A binder for this site on the RelE/StbE replicon stabilization toxin faces a mixed surface: leucine and valine side chains lie among lysines, arginines and carboxylates, mostly on helices. It must cover nonpolar groups without stranding their charged neighbors away from water. All structures and binding effects described here are computed, not measured.

Target sequence: MAWTVTYHPKVKEDLDSIGRAEARRILKVIEERIVNGSPDQAGKPLSGNLSGCRRIRTGANRIIYKIENEKIEVLVLAVGLRRNKLVYNAAGKRI

Starting antibody Fv: VH: EVTLKESGPALVKPTQTLTLTCTFSGFSLISGGGRIGWIRQPPGKALEWLANIHLSDNKYYNPSLKNRLTISKDTSKNQVVLTMTNMDPVDTATYYCARVMLNFFAVWGQGTMVTVSS VL: DIQMTQSPSSLSASVGDRVTITCLASEDVYFLLAWYQQKPGKAPKLLIYADFLLESGVPSRFSGSGSGTDYTLTISSLQPEDFATYYCQQVLKKPFTFGGGTKVEIK

Backbone model:
């Protein structure tokens, strides 16, 4: 099953803040692990205020996403560093 | 290195079915890494997206052409095939296949010119 | 369908000029937009994807920017090899539509 990926509007700012080389790498990870992969299996389920979300770990960065069941869609909520819960707090504000 | 090459007839008569083959190298549809798209360009005009195919055999068509297009893959030959029915002179164009990344067309074939005339 | 309107349809410029090409979408496309360069008789070549990311091997004089419905390709100092037709494309919604093109000619 192929998955359609959409992005929260603030994800562009996330990609900009991690630098262009890393943003490029992150988009390739999304292509490989989500679009071409099994996003319902690939990431780790999250809990608490992010229940229903999953995350993919790559290098120092995290990709937080949610599966939209009826549309076979993935919404990427946030991209960023794990440090000081930055990416998880950003994702929490965007739910 | 990713390369793609289109092949098929240069001339097709109106109402006939066009069959185009995209042969690619540098990646495999089997190993989970590939999507291929087809785009056409009438002489002197803008580009028009036709269809994409994913490794999982998911297929996406331009809605305006959906009932005329069929896209398929042969992973053992590294080939993607586009079939377009009921050809008309307005379908005269250069047809390209391309490697897709996040629906962008990252690497293009050289294109093949298809003329539809009596 | 999302309509992509490019302006200008053509322009004349000299080597060394700063060139700006715009692309207007009929609805928000966020950052899901690409720019392609096409020379006569050749296939298009991806320059910029996701609005602001340069494809590998593309000179740094090319840049993309924009948000919402308004996007811009800038060539900071036009070179002889940059005379071509440029297309934008949105990839938010099917069909993935292209702009009508902007032809950049030598003055």
């Amino acid at each position: 099953m192929a998955w359609t990926v959409t992005y929260h509007p603030k994800v562009k700012e996330d990609l900009d803040s991690i630098g262009r080389a890393e943003a490029r790498r992150i988009l390739k990870v999304i292509e490989e692990r989500i679009v071409n992969g099994s996003p319902d299996q690939a990431g780790k389920p999250l809990s608490g205020n992010l229940s229903g979300c999953r995350r993919i770990r790559t290098g120092a960065n995290r990709i937080i996403y949610k599966i939209e069941n009826e549309k076979i869609e993935v919404l990427v909520l946030a991209v960023g560093l794990r440090r000081n819960k930055l990416v998880y707090n950003a994702a929490g504000k965007r739910i | 290195e990713v390369t793609l090459k289109e092949s098929g007839p240069a001339l097709v008569k109106p109402t006939q079915t066009l069959t185009l083959t995209c042969t690619f190298s540098g990646f495999s549809l089997i190993s989970g890494g590939g999507r291929i798209g087809w785009i056409r360009q009438p002489p002197g005009k803008a580009l028009e997206w036709l269809a994409n195919i994913h490794l999982s055999d998911n297929k996406y068509y331009n809605p305006s052409l959906k009932n005329r297009l069929t896209i398929s893959k042969d992973t053992s030959k590294n080939q993607v095939v586009l079939t377009m029915t009921n050809m008309d002179p307005v379908d005269t164009a250069t047809y390209y296949c391309a490697r897709v990344m996040l629906n962008f067309f990252a690497v293009w074939g050289q294109g093949t010119m298809v003329t539809v005339s009596s | 369908d999302i309509q992509m309107t490019q302006s200008p349809s053509s322009l004349s410029a000299s080597v060394g000029d700063r060139v700006t090409i715009t692309c207007l979408a009929s609805e928000d496309v966020y950052f899901l937009l690409a720019w392609y360069q096409q020379k006569p008789g050749k296939a298009p070549k991806l320059l910029i994807y996701a609005d602001f990311l340069l494809e590998s091997g593309v000179p740094s004089r090319f840049s993309g920017s924009g948000s919402g419905t308004d996007y811009t390709l800038t060539i900071s100092s036009l070179q002889p090899e940059d005379f071509a037709t440029y297309y934008c494309q949105q990839v938010l919604k099917k069909p993935f539509t292209f702009g009508g093109g902007t032809k950049v000619e030598i003055k």

Numbering runs sequentially along each chain. Antibody residues are labeled heavy or light, and all others belong to the target. Initially, the heavy chain meets M1, A2, E31 and V35, while the light chain covers residues between Y7 and R24. Each design modifies the best so far, called the working design.

## Design 1: heavy N58S

Heavy N58S shortens a CDR-H2 residue that hydrogen-bonds to the A2 backbone. The substitution is predicted to make little difference to binding and is not kept. Serine only grazes M1 and A2, but heavy Y60 now rests against A2, perhaps offsetting the lost bond.

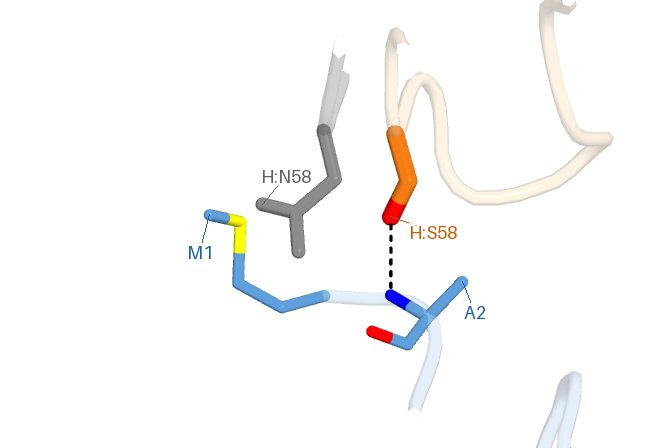
Heavy N58S beside M1 and A2, with the old side chain gray, the new one orange and target residues blue. In every panel, a dashed line is a polar contact in that particular model; the text follows the consensus of the predictions, so the two can differ.

## Design 2: light Y49R and L53I

Light Y49R replaces a framework tyrosine hydrogen-bonded to R24, and light L53I alters a CDR-L2 leucine lying against R20 and A23. Computationally, this design binds less favorably than the working design and is set aside. No reliable pose emerges. Arginine may be repelled by R24, although either substitution could be responsible.

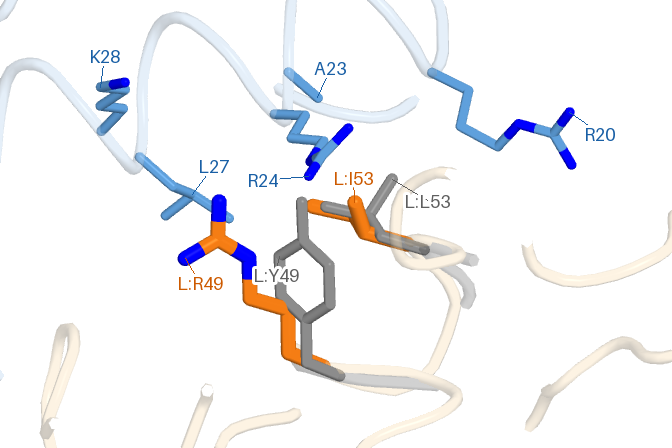
Light Y49R and L53I near target R20, A23, R24, L27 and K28.

## Design 3: light Y30G

Light Y30G removes a CDR-L1 ring that rests on P9. Relative to the working design, it strengthens the predicted association and is adopted. Glycine makes no lasting contact; elsewhere, the heavy G32 backbone gains a hydrogen bond to N36, and light Y49 loses its bond to R24. The antibody may settle differently, but these contacts do not clearly explain the gain.

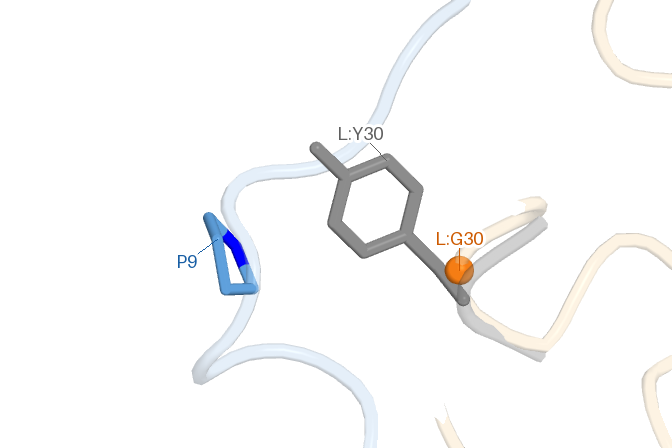
Light Y30G beside target P9.

## Design 4: light F52Y

Light F52Y adds a hydroxyl to a CDR-L2 residue that contacts K12, L15, D16 and R20, bonding to the last through its backbone. The substitution is expected to improve binding and is kept. Tyrosine still meets K12 and R20 and hydrogen-bonds to D16 and the L15 backbone, suggesting that a polar tip suits this charged patch. Meanwhile, heavy N58 settles against A2, and heavy G32 loses its bond to N36.

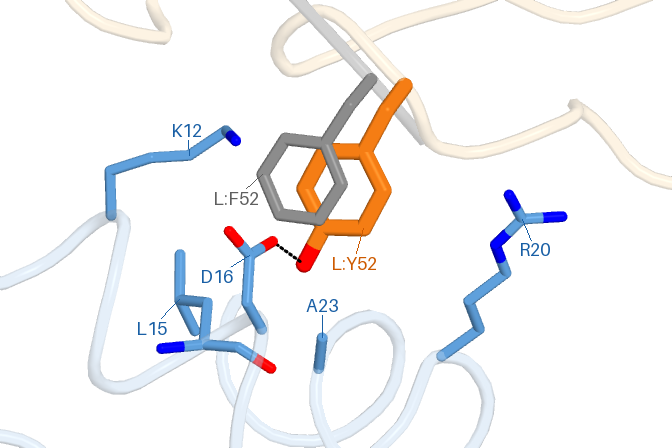
Light F52Y among target K12, L15, D16, R20 and A23.

## Design 5: heavy L55Y

Heavy L55Y enlarges a CDR-H2 residue with no persistent target contact. In the model, it binds comparably to the working design, which stands. Tyrosine lies against N36 and bonds to its backbone, while heavy H54 bonds to the V35 backbone. Loss of the hydrogen bond from heavy N58 to A2 may cancel these gains.

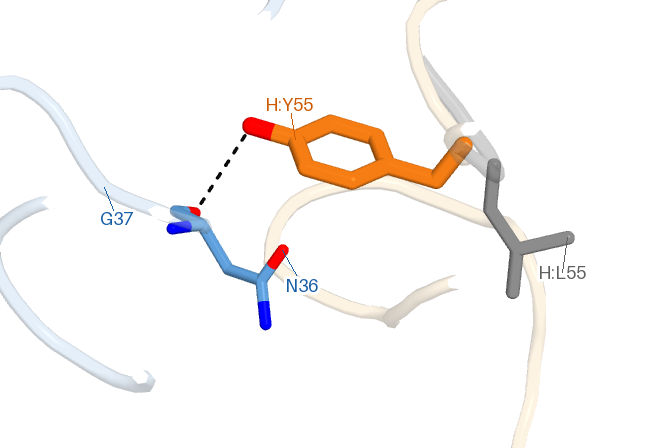
Heavy L55Y near target N36 and G37.

## Design 6: light A50G

Light A50G deletes a CDR-L2 methyl group that only brushes K12 and L27. It greatly weakens the computed association and is rejected. Without a dependable pose the cause is uncertain, but glycine may loosen a loop that carries several contacting residues.

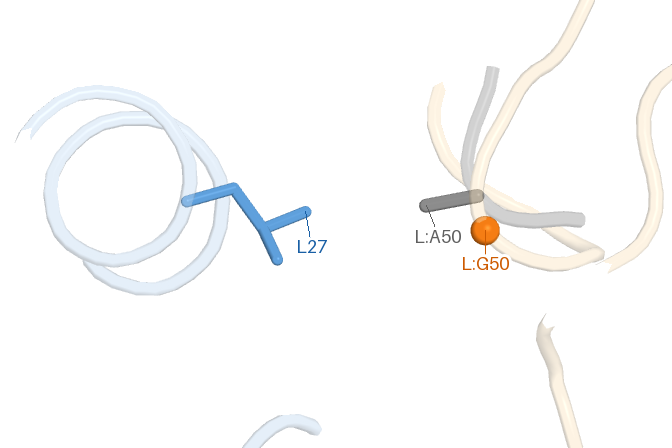
Light A50G beside target L27.

## Design 7: heavy G32D and light L32I

Heavy G32D adds a carboxylate where CDR-H1 skims N36, and light L32I reshapes a CDR-L1 side chain resting on Y7. Together they are predicted to make binding much worse, and neither is kept. Aspartate finds no stable partner, while isoleucine retains Y7. Light Y49 gains packing with L27 and light Y52 with D16, but light L53 loses it with R24. An unpaired charge or altered loop geometry could be costly; the two substitutions are not tested separately.

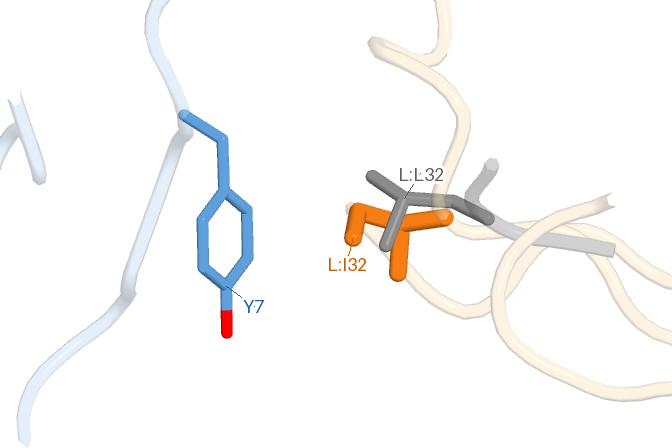
Light L32I beside target Y7.

## Design 8: light Y49Q

Light Y49Q puts an amide in place of a ring now only marginally touching R24 and L27. Computationally, this design binds far less favorably than the working design and is discarded. Its pose is unresolved, but the ring may fill space or support CDR-L2 in a way glutamine cannot.

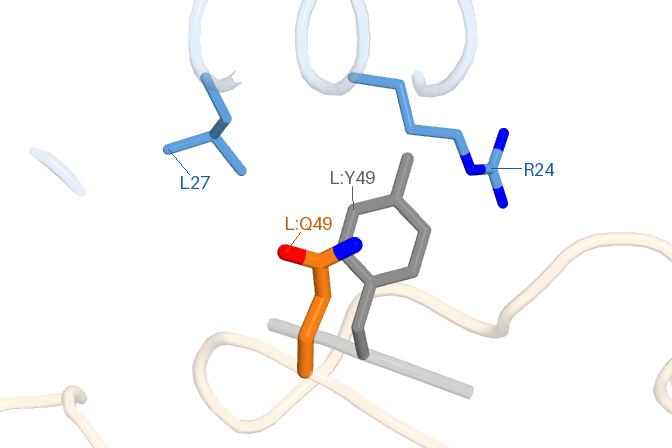
Light Y49Q near target R24 and L27.

## Design 9: heavy S31N and M101K

Heavy S31N changes a CDR-H1 residue without a regular target partner, and heavy M101K charges a CDR-H3 side chain lying against E31. The pair sharply weakens the predicted association and is dropped. Asparagine remains unengaged, and lysine scarcely reaches E31, forming no salt bridge. Lost packing and the cost of desolvating lysine are plausible causes, though asparagine may contribute.

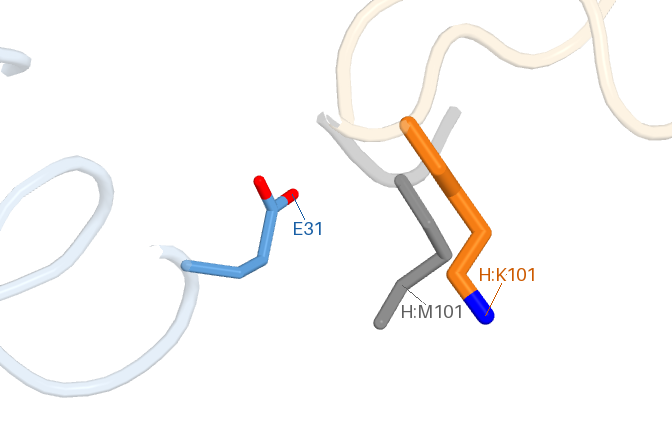
Heavy M101K beside target E31.

## Design 10: heavy G33R and M101F

Heavy G33R adds a side chain at an unengaged CDR-H1 position, while heavy M101F replaces the methionine against E31. The pair is expected to improve binding, and both enter the working design. Arginine only brushes N36, whereas phenylalanine spans L27, K28 and E31. A ring can cover both leucine and the aliphatic stems of charged residues, which may help, but neither substitution can be credited alone.

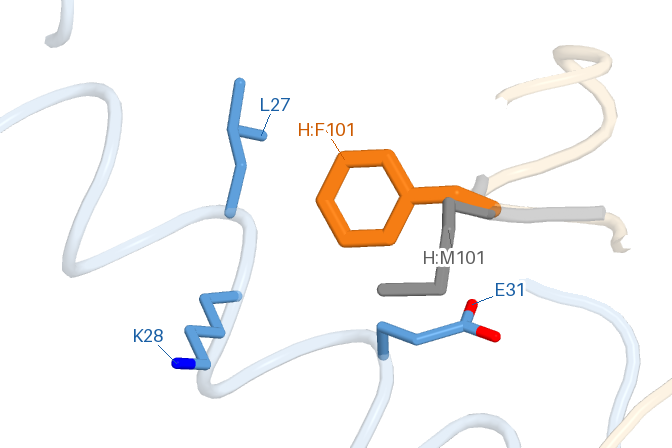
Heavy M101F with target L27, K28 and E31.

## Design 11: heavy N58S

Heavy N58S recurs, with the asparagine now both packed against A2 and bonded to its backbone. Modelled binding is comparable to that of the working design, so asparagine stays. Serine hardly reaches A2, suggesting that these contacts contribute little.

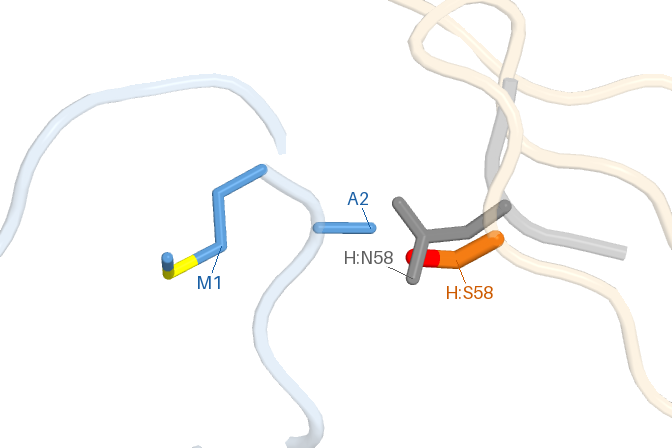
Heavy N58S near target M1 and A2.

## Design 12: light Y49H

Light Y49H puts a smaller, more polar ring where tyrosine now lies against L27. It greatly weakens the computed association and is rejected. Histidine keeps only a glancing contact with L27, and light Y52 loses its hydrogen bond to the L15 backbone. Tyrosine's bulk probably covers L27 and helps position CDR-L2, consistent with the glutamine and arginine designs.

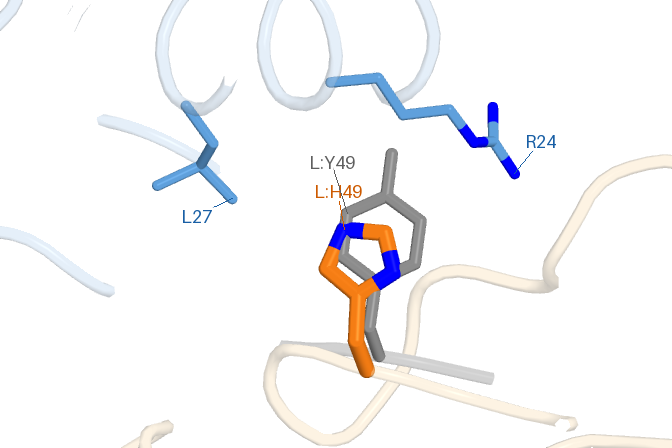
Light Y49H near target R24 and L27.

## Design 13: heavy N58A and Y60A

Heavy N58A removes the amide bonded to A2, and heavy Y60A removes a nearby ring that skims A2 and T4. Binding is predicted to stay about the same, and the working design stands. Heavy A58 still contacts A2, while heavy A60 has no consistent partner. Such polar contacts may be readily replaced by water.

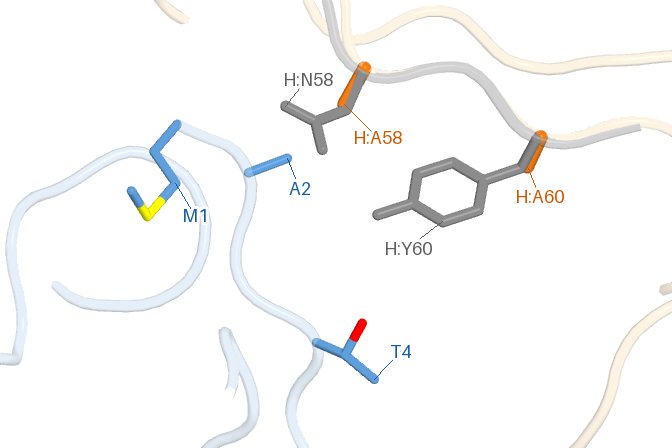
Heavy N58A and Y60A near target M1, A2 and T4.

## Design 14: heavy G34N and light Y52R

Heavy G34N alters a CDR-H1 glycine grazing N36, and light Y52R replaces the tyrosine that meets R20 and bonds to the L15 backbone. Computationally, the pair binds much like the working design and is not adopted. Asparagine makes no lasting contact. Arginine forms a salt bridge with D16 and a backbone hydrogen bond to R20, but approaches the positive K12. The backbones of heavy R33 and light G30 gain bonds to N36 and K12, respectively. Repulsion and the lost tyrosine contacts may balance these gains.

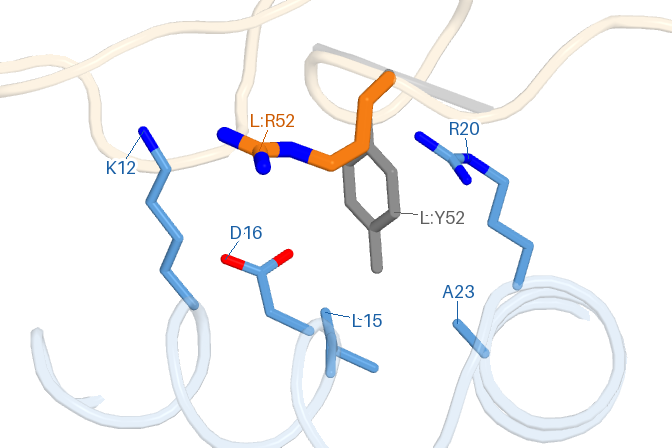
Light Y52R among target K12, L15, D16, R20 and A23.

## Design 15: heavy L102I

Heavy L102I moves the branch point of a CDR-H3 residue that contacts L27 and E31 and bonds to E31 through its backbone. The predicted association is essentially unaltered, so leucine remains. Isoleucine preserves these interactions and also reaches I30, suggesting that either aliphatic shape fits.

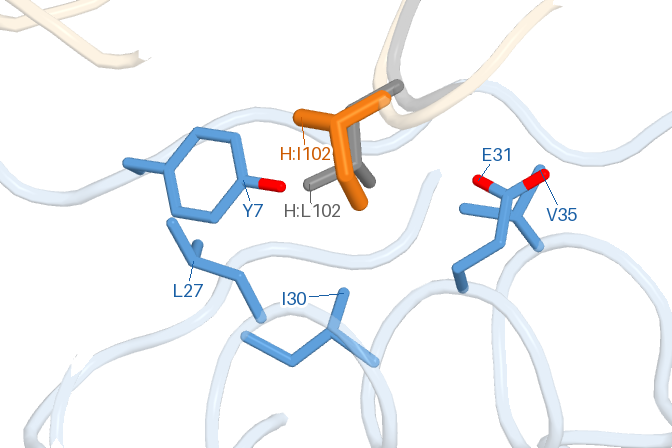
Heavy L102I with target Y7, L27, I30, E31 and V35.

## Design 16: heavy N58M

Heavy N58M exchanges the amide bonded to A2 for a thioether. It is expected to leave binding much the same and is not kept. Methionine contacts A2 without the hydrogen bond, which again appears dispensable.

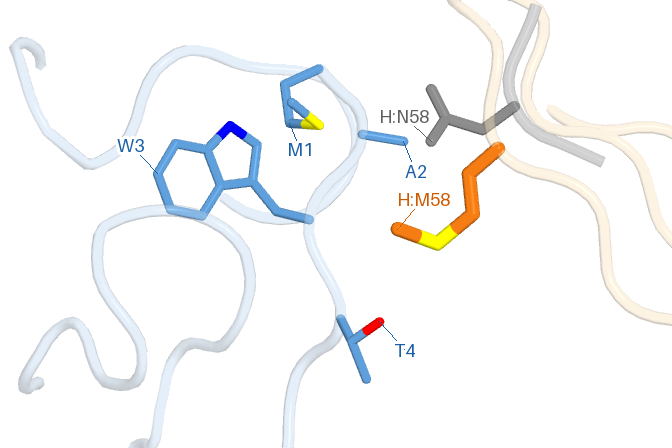
Heavy N58M near target M1, A2, W3 and T4.

## The resulting interface

Design 10 is the best overall, carrying light Y30G and F52Y with heavy G33R and M101F. Its predicted binding is far better than that of the starting antibody, with moderate confidence in the modelled interface.

Final sequence: VH: EVTLKESGPALVKPTQTLTLTCTFSGFSLISGRGRIGWIRQPPGKALEWLANIHLSDNKYYNPSLKNRLTISKDTSKNQVVLTMTNMDPVDTATYYCARVFLNFFAVWGQGTMVTVSS VL: DIQMTQSPSSLSASVGDRVTITCLASEDVGFLLAWYQQKPGKAPKLLIYADYLLESGVPSRFSGSGSGTDYTLTISSLQPEDFATYYCQQVLKKPFTFGGGTKVEIK

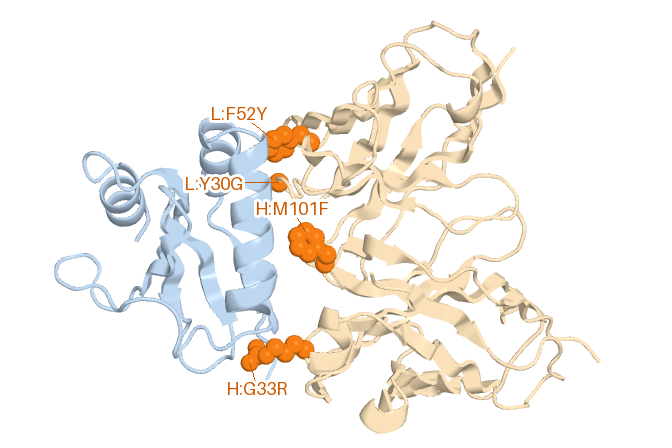
The final complex, with the target pale blue, the antibody pale orange and side chains that differ from the start as orange spheres.

The predictions favor broad nonpolar cover around L27: phenylalanine at heavy 101 (tested only alongside heavy R33), leucine or isoleucine at heavy 102, and tyrosine at light 49. Near L15 and D16, they prefer a large hydrogen-bond donor at light 52, such as tyrosine. Light F31 and L32 cover Y7, light L53 spans R20, A23 and R24, and salt bridges join heavy R35 to E31 and light D51 to K12, although neither bridge is probed by substitution. Light 30 fares better as glycine than as tyrosine, while heavy 58 tolerates varied side chains. The predictions disfavor smaller, more polar residues at light 49 and glycine at light 50. Less certainly, since the evidence comes from paired substitutions, they also argue against arginine at light 49, aspartate at heavy 32 and lysine at heavy 101.